The site on large ribosomal subunit protein mL53 poses a mixed chemical problem. Aromatic and aliphatic side chains from helix, strands and loops lie among charged and polar groups, so a binder has to cover greasy surface while accommodating neighbours that prefer water or a hydrogen-bond partner.

Target sequence: MASKVSVVLRPVKSILVRFCPFEPNVESTRKFLQSIYHKKIQATNTNCEVTVDVRHDGSEPVVDVTFADGDRLIMKGAHLTTGEMLTALASRCNAKDLKEEQKSKKKNP

Starting antibody Fv: VH: QVQLVQSGAEVKKPGSSVKVSCKASGYIDPFDITSWVRQAPGQGLEWIGGIFPFVGDANYNAKFQGRVTITVDKSTTTAYMELSSLRSEDTAVYFCARSDFDGPYFGLDVWGQGTTVTVSS VL: DIQMTQSPSSLSASVGDRVTITCKASQSIGSYLAWYQQKPGKAPKFLIYAGSNLHSGVPDRFSGSGSGTDFTLTISSLQPEDFATYFCQQYFRSPYTFGQGTKLEIK

The predicted pose of the binder on its target:
């Protein structure tokens, strides 16, 4: 029973998904893209730019996430399952949301 | 689930073109490839090409050397395969196929009913 | 192009028999190999992916094995509905070529 990972894109500035659609090693990256493309996920940050870079040179798939704070998460999809990539993204987003919430509390006099 | 319904049979003269449609019903993942496969009478299966619908990126079997064009109209959820400069050896049943939503990426587990194209003088 | 060669081209068997069909690739395709079943006048039916994984709803009397260049499809105890033509397909490199087919007929 695969868990469904819920992703909130609030701290994410952009997501670049690069792959060769006709190569067999892209299935997890394609399903990752499918997951974050859902209206519910995109509604969590309407300013997040999702770019799909289609290549034909046989290069391995890459997901490149840029966060609003300048941090980056780079996932090499040929070596990761869809669930692993979603969990990594969700974990980073959750940690950054918690950090921002704590900063807001400390700034109150 | 996804169902694929293809256009009807065609009888064509050599040198002409045919355009076969494949309309999907139900949920369609724009990131799954739609493939075209043909089968001449009494023969095996031959992959013609496929399309990645999100950006309309197509990949072709070089055997068809500029005679085939695969496109998608996302507003009608319909894929098209056009084969030009028809020859008698292009007589075949033409299938469209794709994975189901939860299926393996290249698994062709949802197929259209097939479109018979007959090329004769 | 990667050529896929099936053996045998046809065979006759009885209900209850164990049947093995082979598929050989002209170069290594890893495990990127699928099997399909086709009955006359019908579209092919997806059976096996990645050389050995049964697709959802496929009876467990079907099994696949192999990697690299040599692959097998085995039906452990034939049923009447298994008489059909079987195709392998490589999906390692475009064009995604099929084997020529193996026709399984009732004896």
């Amino acid at each position: 029973m695969a868990s469904k990972v819920s992703v909130v894109l609030r701290p994410v500035k952009s997501i670049l998904v690069r792959f060769c659609p006709f190569e067999p090693n892209v299935e997890s990256t394609r399903k990752f893209l499918q997951s974050i493309y859902h209206k519910k996920i995109q509604a969590t940050n309407t300013n997040c730019e999702v770019t799909v870079d289609v290549r034909h040179d046989g290069s391995e798939p890459v997901v490149d996430v840029t966060f609003a704070d300048g941090d980056r998460l780079i996932m090499k999809g040929a070596h990761l399952t869809t669930g692993e990539m979603l969990t990594a993204l969700a974990s980073r987003c959750n940690a950054k949301d918690l950090k921002e919430e704590q900063k807001s509390k400390k700034k109150n006099p | 689930q996804v169902q694929l319904v293809q256009s009807g049979a065609e009888v064509k003269k050599p040198g002409s073109s045919v355009k076969v449609s494949c309309k999907a019903s139900g949920y369609i993942d724009p990131f799954d490839i739609t493939s075209w496969v043909r089968q001449a009478p009494g023969q095996g299966l031959e992959w013609i090409g496929g399309i990645f619908p999100f950006v309309g990126d197509a990949n072709y079997n070089a055997k068809f050397q500029g005679r085939v064009t695969i496109t998608v109209d996302k507003s009608t959820t319909t894929a098209y395969m056009e084969l030009s400069s028809l020859r008698s050896e292009d007589t075949a049943v033409y299938f469209c196929a794709r994975s189901d939503f939860d299926g393996p990426y290249f698994g062709l587990d949802v197929w259209g009913q097939g479109t018979t194209v007959t090329v004769s003088s | 192009d990667i050529q896929m060669t099936q053996s045998p081209s046809s065979l006759s068997a009885s209900v209850g028999d164990r049947v093995t069909i082979t598929c050989k690739a002209s170069q290594s395709i890893g495990s990127y190999l699928a099997w399909y079943q086709q009955k006359p006048g019908k579209a092919p039916k997806f059976l096996i992916y990645a050389g050995s994984n049964l697709h959802s709803g496929v009876p467990d009397r079907f099994s696949g094995s192999g990697s690299g260049t040599d692959f097998t499809l085995t039906i452990s105890s034939l049923q009447p509905e298994d008489f059909a033509t079987y195709f392998c397909q490589q999906y390692f490199r475009s064009p995604y070529t099929f084997g020529q087919g193996t026709k399984l007929e009732i004896k």

All structures and binding effects here are model predictions, and experiments might show something different. Binder residues carry H: (heavy) or L: (light) and are numbered sequentially along each chain; target residues have no prefix. Each mutant is made from and compared with the current lead, initially the starting Fv.

## Mutant 1: H:Phe31 and H:Asn59

H:Phe31→Pro with H:Asn59→Tyr makes predicted binding much weaker. In the current lead, H:Phe31 of CDR-H1 lies against the helical residues Arg30, Leu33, Gln34 and Tyr37, while H:Asn59 of CDR-H2 meets Phe22. The mutant cannot be placed reliably. Proline may sacrifice helix coverage and distort the loop, but the tyrosine could also contribute.

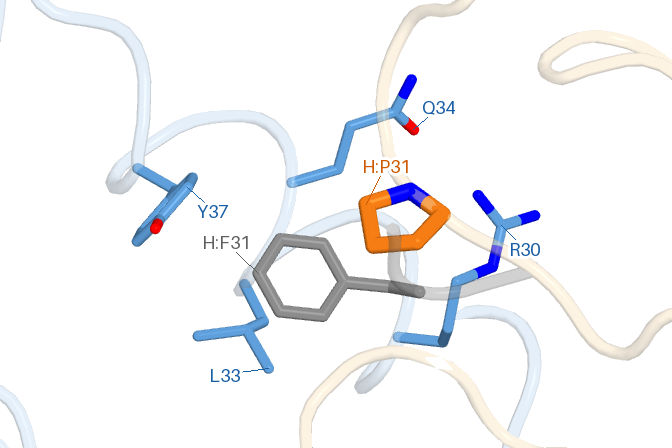
H:Phe31→Pro overlaid on the earlier pose, with the old side chain gray, the new one orange, and target residues Arg30, Leu33, Gln34 and Tyr37 blue. The close-ups each come from a single predicted structure, whose polar contacts are dashed; some don't hold up in repeat predictions, and the text doesn't count them.

## Mutant 2: H:Gly50 and H:Phe54

Predicted binding is far weaker with H:Gly50→Pro and H:Phe54→Arg, both in CDR-H2. The glycine originally grazes Phe22, and the phenylalanine rests on Tyr37 and Val52. No dependable binding geometry emerges. A charge on that hydrophobic patch and a constrained backbone are both plausible causes.

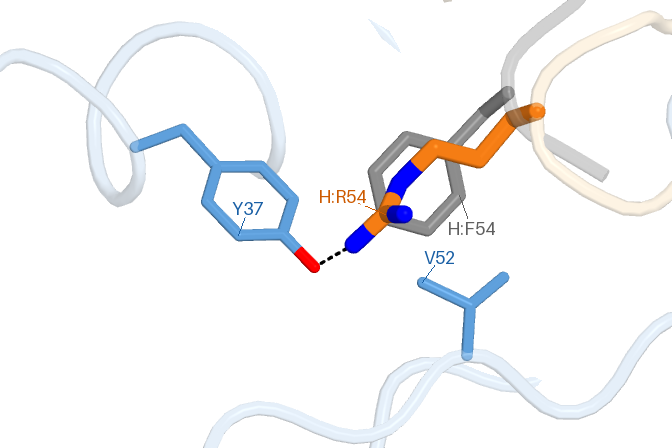
H:Phe54→Arg beside target Tyr37 and Val52.

## Mutant 3: H:Phe54 and H:Gly103

Combining H:Phe54→Met and H:Gly103→Thr weakens predicted binding. Methionine retains Tyr37 and Val52 and adds Leu33, while the CDR-H3 threonine, like glycine, only brushes Glu27. Elsewhere, H:Asp29 stops resting against Gln34, and H:Tyr105 loses its hydrogen bond to the Pro21 backbone. Either substitution could be behind these shifts.

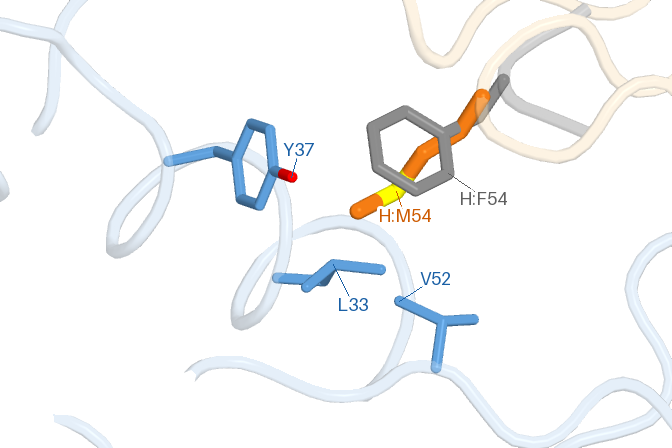
H:Phe54→Met with target Leu33, Tyr37 and Val52.

## Mutant 4: H:Ala58

H:Ala58→Pro gives weaker predicted binding. This CDR-H2 position stays at the fringe of Phe22 and now skims His56, while H:Ile33 gains contact with Pro21. The contacts do not explain the decline.

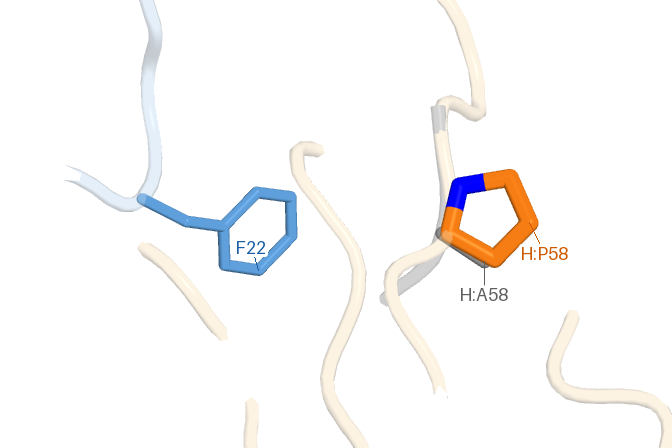
H:Ala58→Pro near target Phe22.

## Mutant 5: H:Gly50

With H:Gly50→Tyr alone, predicted binding is much weaker. Glycine sits just within reach of Phe22, and the mutant's placement is uncertain. There is probably too little room here for a large ring.

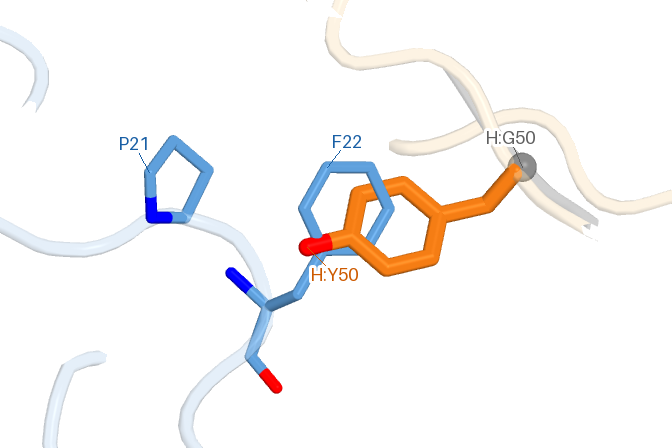
H:Gly50→Tyr overlaid on the earlier pose, near target Pro21 and Phe22.

## Mutant 6: H:Phe52 and H:Phe101

H:Phe52→Glu plus H:Phe101→Tyr leaves predicted binding far weaker. In the current lead, H:Phe52 of CDR-H2 nestles against Phe19, Pro21 and Val54, and H:Phe101 of CDR-H3 contacts Gln34. The mutant has no trustworthy modelled interface. Burying a carboxylate among nonpolar residues seems the likelier cause, although neither substitution is tested alone.

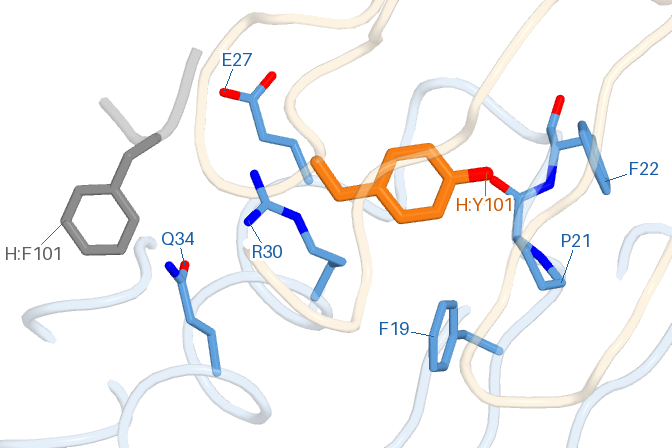
H:Phe101→Tyr overlaid on the earlier pose, with target residues including Glu27, Arg30 and Gln34.

## Mutant 7: H:Phe106

H:Phe106→Leu leaves predicted binding about the same. This CDR-H3 side chain trades Phe22 for Pro24, apparently an even exchange of nonpolar contact along one target loop. Phenylalanine stays.

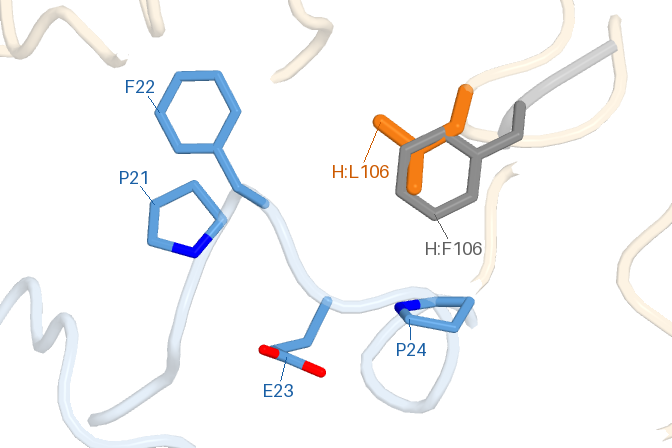
H:Phe106→Leu beside target Pro21, Phe22, Glu23 and Pro24.

## Mutant 8: H:Asp32 and L:Phe92

H:Asp32→Thr with L:Phe92→Leu makes predicted binding stronger, and this mutant becomes the current lead. In CDR-H1, a salt bridge to Arg30 gives way to a hydrogen bond. In CDR-L3, leucine makes the same glancing contact with Pro24 as phenylalanine. A neutral hydroxyl may engage Arg30 at a lower cost in shed water than a carboxylate, but the gain belongs to the pair.

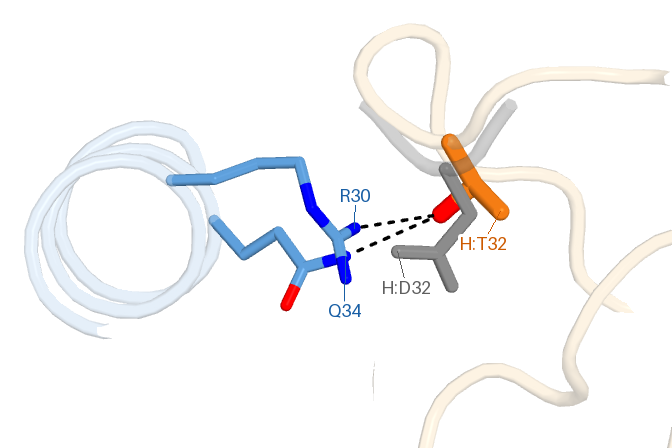
H:Asp32→Thr with target Arg30 and Gln34.

## Mutant 9: H:Asp102

After H:Asp102→Leu, predicted binding is much weaker. The CDR-H3 aspartate lightly touches Met1 and Lys31, and leucine keeps only the latter. Its neighbours lose more: H:Phe101 leaves Gln34, and H:Tyr105 leaves Val26 and Glu27. The aspartate may support the loop's shape or complement the charge of Lys31.

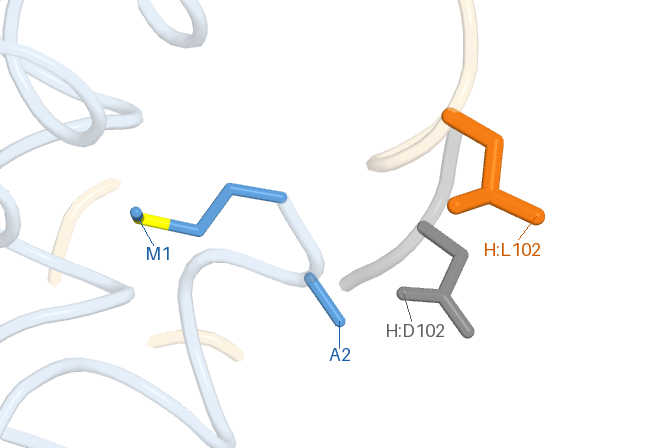
H:Asp102→Leu near target Met1 and Ala2.

## Mutant 10: H:Asp102

H:Asp102→Val weakens predicted binding, though less than leucine does. Valine likewise grazes Lys31 and costs H:Phe101 its Gln34 contact, but H:Tyr105 keeps its partners. Together, the two results suggest that an aliphatic side chain suits this peripheral position poorly.

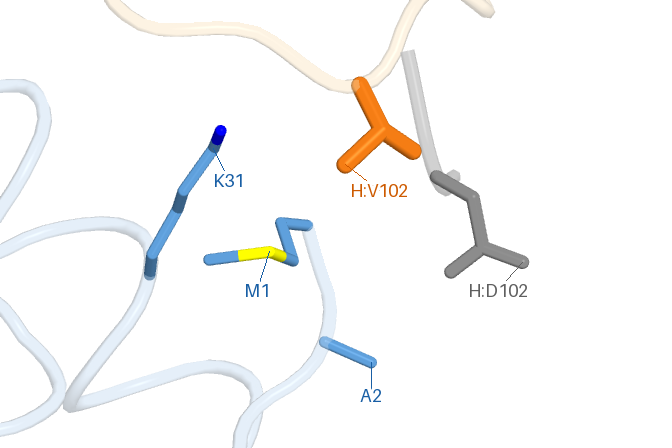
H:Asp102→Val near target Met1, Ala2 and Lys31.

## Mutant 11: L:Leu92

With L:Leu92→Asn, predicted binding is essentially unchanged, and leucine is retained. Both side chains only skim Pro24, so leucine's hydrophobicity seems unimportant here. Removing the original phenylalanine could still have helped in mutant 8.

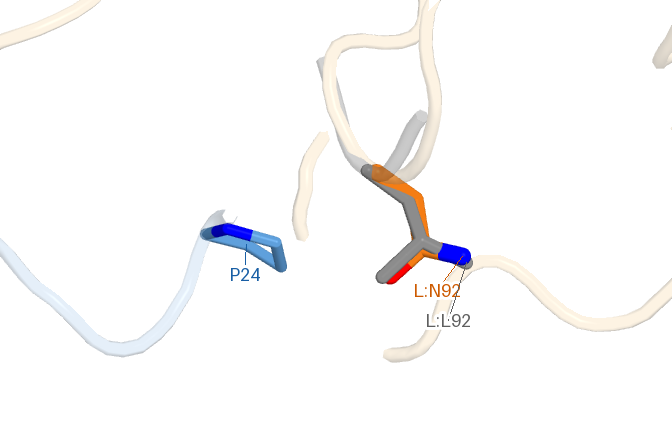
L:Leu92→Asn beside target Pro24.

## Mutant 12: H:Phe52 and L:Tyr32

Pairing H:Phe52→Met with L:Tyr32→Val yields far weaker predicted binding. Methionine holds Phe19 and Pro21 but loses Val54. In CDR-L1, valine hardly reaches Pro24, where tyrosine sits firmly. Both reduce nonpolar contact and may share the blame.

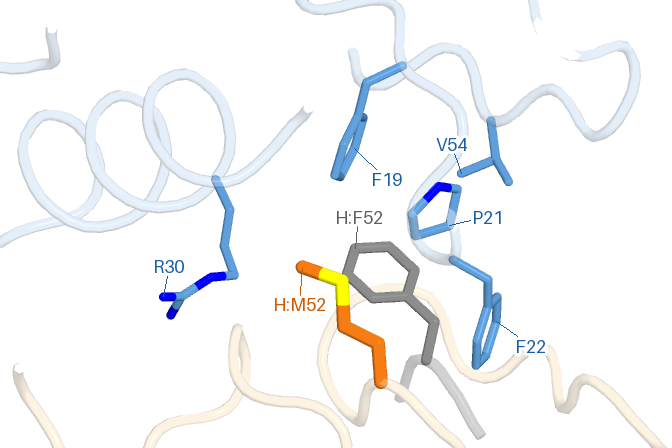
H:Phe52→Met among target residues including Phe19, Pro21 and Val54.

## Mutant 13: H:Tyr105

H:Tyr105→His makes little difference to predicted binding and is not kept. Histidine retains Val26 and Glu27, exchanges Arg30 for Pro24, and hydrogen-bonds to the backbones of Pro21 and Glu23. Meanwhile, L:Tyr96 no longer lies against Phe22. Gains and losses appear to cancel.

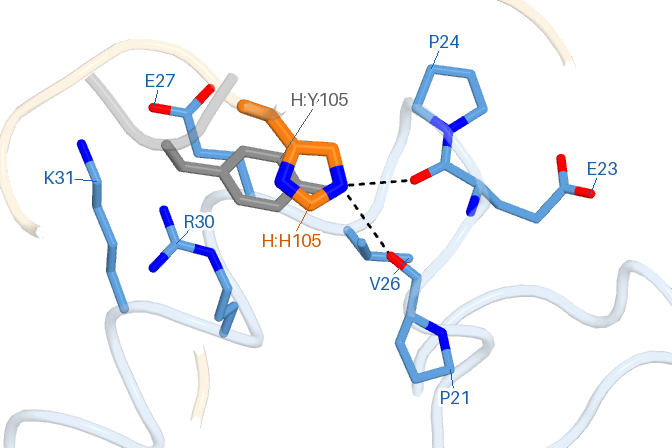
H:Tyr105→His with target residues including Pro21, Glu23, Val26, Glu27 and Arg30.

## Mutant 14: H:Phe52

For H:Phe52→Trp, predicted binding is weaker. The indole keeps Phe19, Pro21 and Val54 and extends to Leu33 and Val52. However, H:Asp29 loses its packing with Gln34, H:Val55 its contact with Val54, and H:Thr32 its hydrogen bond to Arg30. The larger ring seems to gain surface by displacing its neighbours.

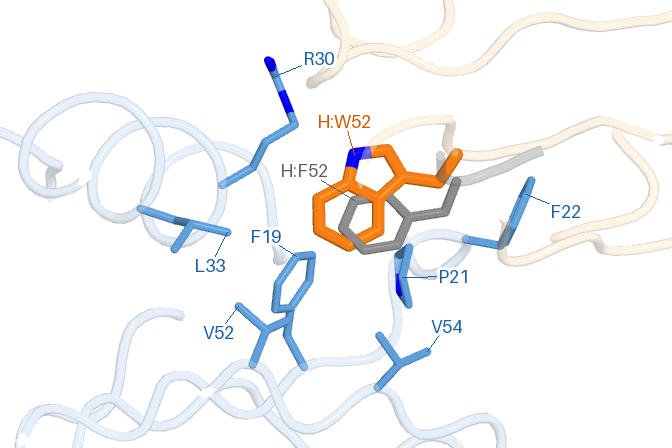
H:Phe52→Trp among target residues including Phe19, Pro21, Leu33, Val52 and Val54.

## Mutant 15: H:Asp57

H:Asp57→Ala strengthens predicted binding and joins the current lead. This CDR-H2 position keeps Val54 but gives up His56, hydrogen bond included. H:Phe52 gains Val52, while H:Phe101, H:Tyr105 and L:Tyr32 lose Gln34, Val26 and Pro24, respectively. Removing a charge beside the hydrophobic strand surface plausibly outweighs those losses.

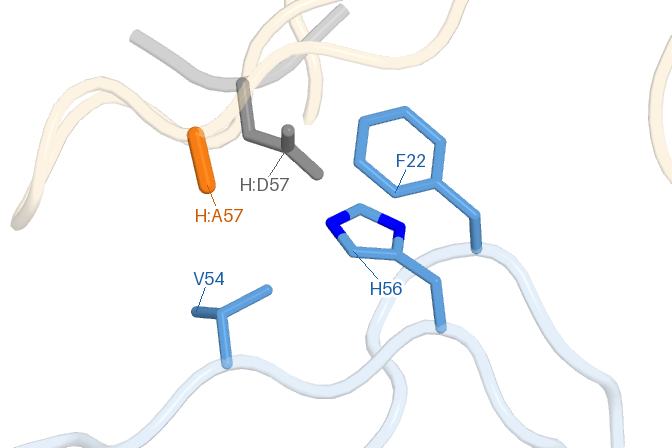
H:Asp57→Ala with target Phe22, Val54 and His56.

## Mutant 16: H:Phe106

On this background, H:Phe106→Leu again leaves predicted binding about level and is not adopted. Phenylalanine now only brushes Pro21, whereas leucine lies against Glu23 and Pro24. H:Ile33 gains Pro21, and L:Tyr32 and L:Tyr91 take over Pro24 from L:Leu92. This edge apparently accepts several comparable arrangements.

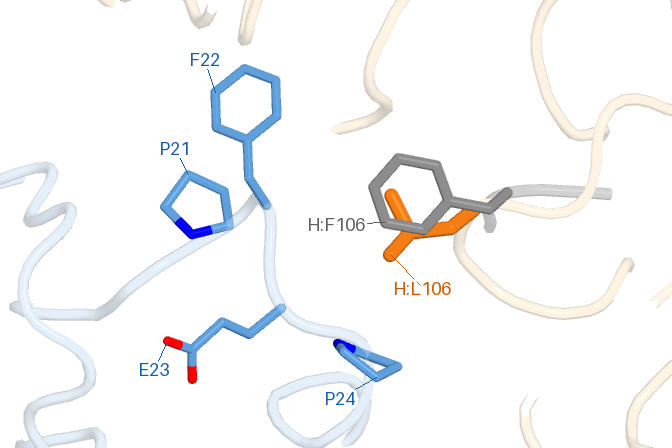
H:Phe106→Leu alongside target Pro21, Phe22, Glu23 and Pro24.

## Mutant 17: H:Gly50

H:Gly50→Ile results in much weaker predicted binding. Isoleucine presses against Phe22, which glycine merely approaches. H:Phe52 and H:Ala57 also gain Phe22, and H:Phe54 gains Leu33. In return, packing is lost between H:Ile33 and Phe22, H:Phe52 and Val52, and H:Asp29 and Gln34. As with tyrosine, added bulk probably disturbs how the target seats.

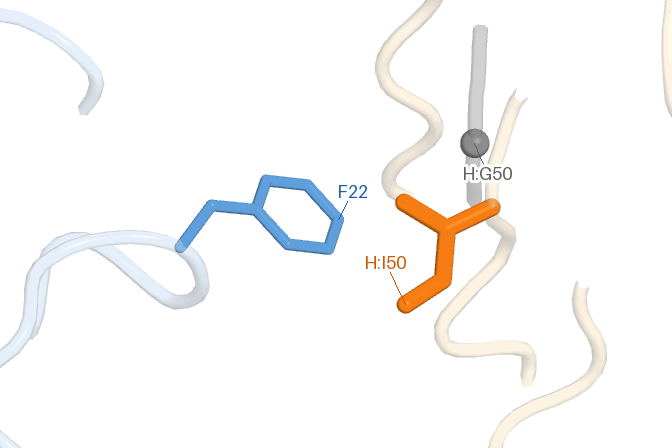
H:Gly50→Ile beside target Phe22.

## The final design

The best design is mutant 15, carrying H:Asp32→Thr, H:Asp57→Ala and L:Phe92→Leu. Its predicted binding is much stronger than that of the starting Fv, and its interface is modelled with confidence.

Final sequence: VH: QVQLVQSGAEVKKPGSSVKVSCKASGYIDPFTITSWVRQAPGQGLEWIGGIFPFVGAANYNAKFQGRVTITVDKSTTTAYMELSSLRSEDTAVYFCARSDFDGPYFGLDVWGQGTTVTVSS VL: DIQMTQSPSSLSASVGDRVTITCKASQSIGSYLAWYQQKPGKAPKFLIYAGSNLHSGVPDRFSGSGSGTDFTLTISSLQPEDFATYFCQQYLRSPYTFGQGTKLEIK

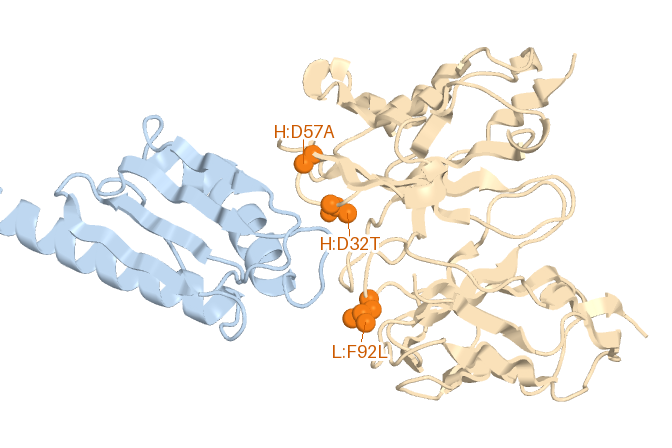
The final complex, with the target pale blue, the binder pale orange, and side chains that differ from the start as orange spheres.

## What the target wants

The predictions favor a largely nonpolar heavy-chain surface. H:Phe31 covers Leu33, Gln34 and Tyr37, H:Phe54 bridges Tyr37 and Val52, and H:Phe52 meets Phe19, Pro21, Val52 and Val54, where phenylalanine fares better than tryptophan. Small nonpolar side chains, H:Val55 and H:Ala57, suit Val54. H:Ile33 and H:Asn59 contact Phe22, and H:Tyr105 lies along Glu27 and Arg30. Hydrogen bonds from H:Asp29 to Gln34 and from L:Tyr96 to the Phe22 backbone add polar anchors.

They also favor keeping H:Gly50 small and retaining H:Asp102, although both scarcely contact the target. Histidine at H:105, leucine at H:106 and asparagine at L:92 are tolerated. The features to avoid are bulk at H:50, aspartate at H:57, proline at H:58 and aliphatic residues at H:102. Proline at H:31, and charge or methionine at H:52 or H:54, also look unfavorable, though that evidence comes only from paired substitutions.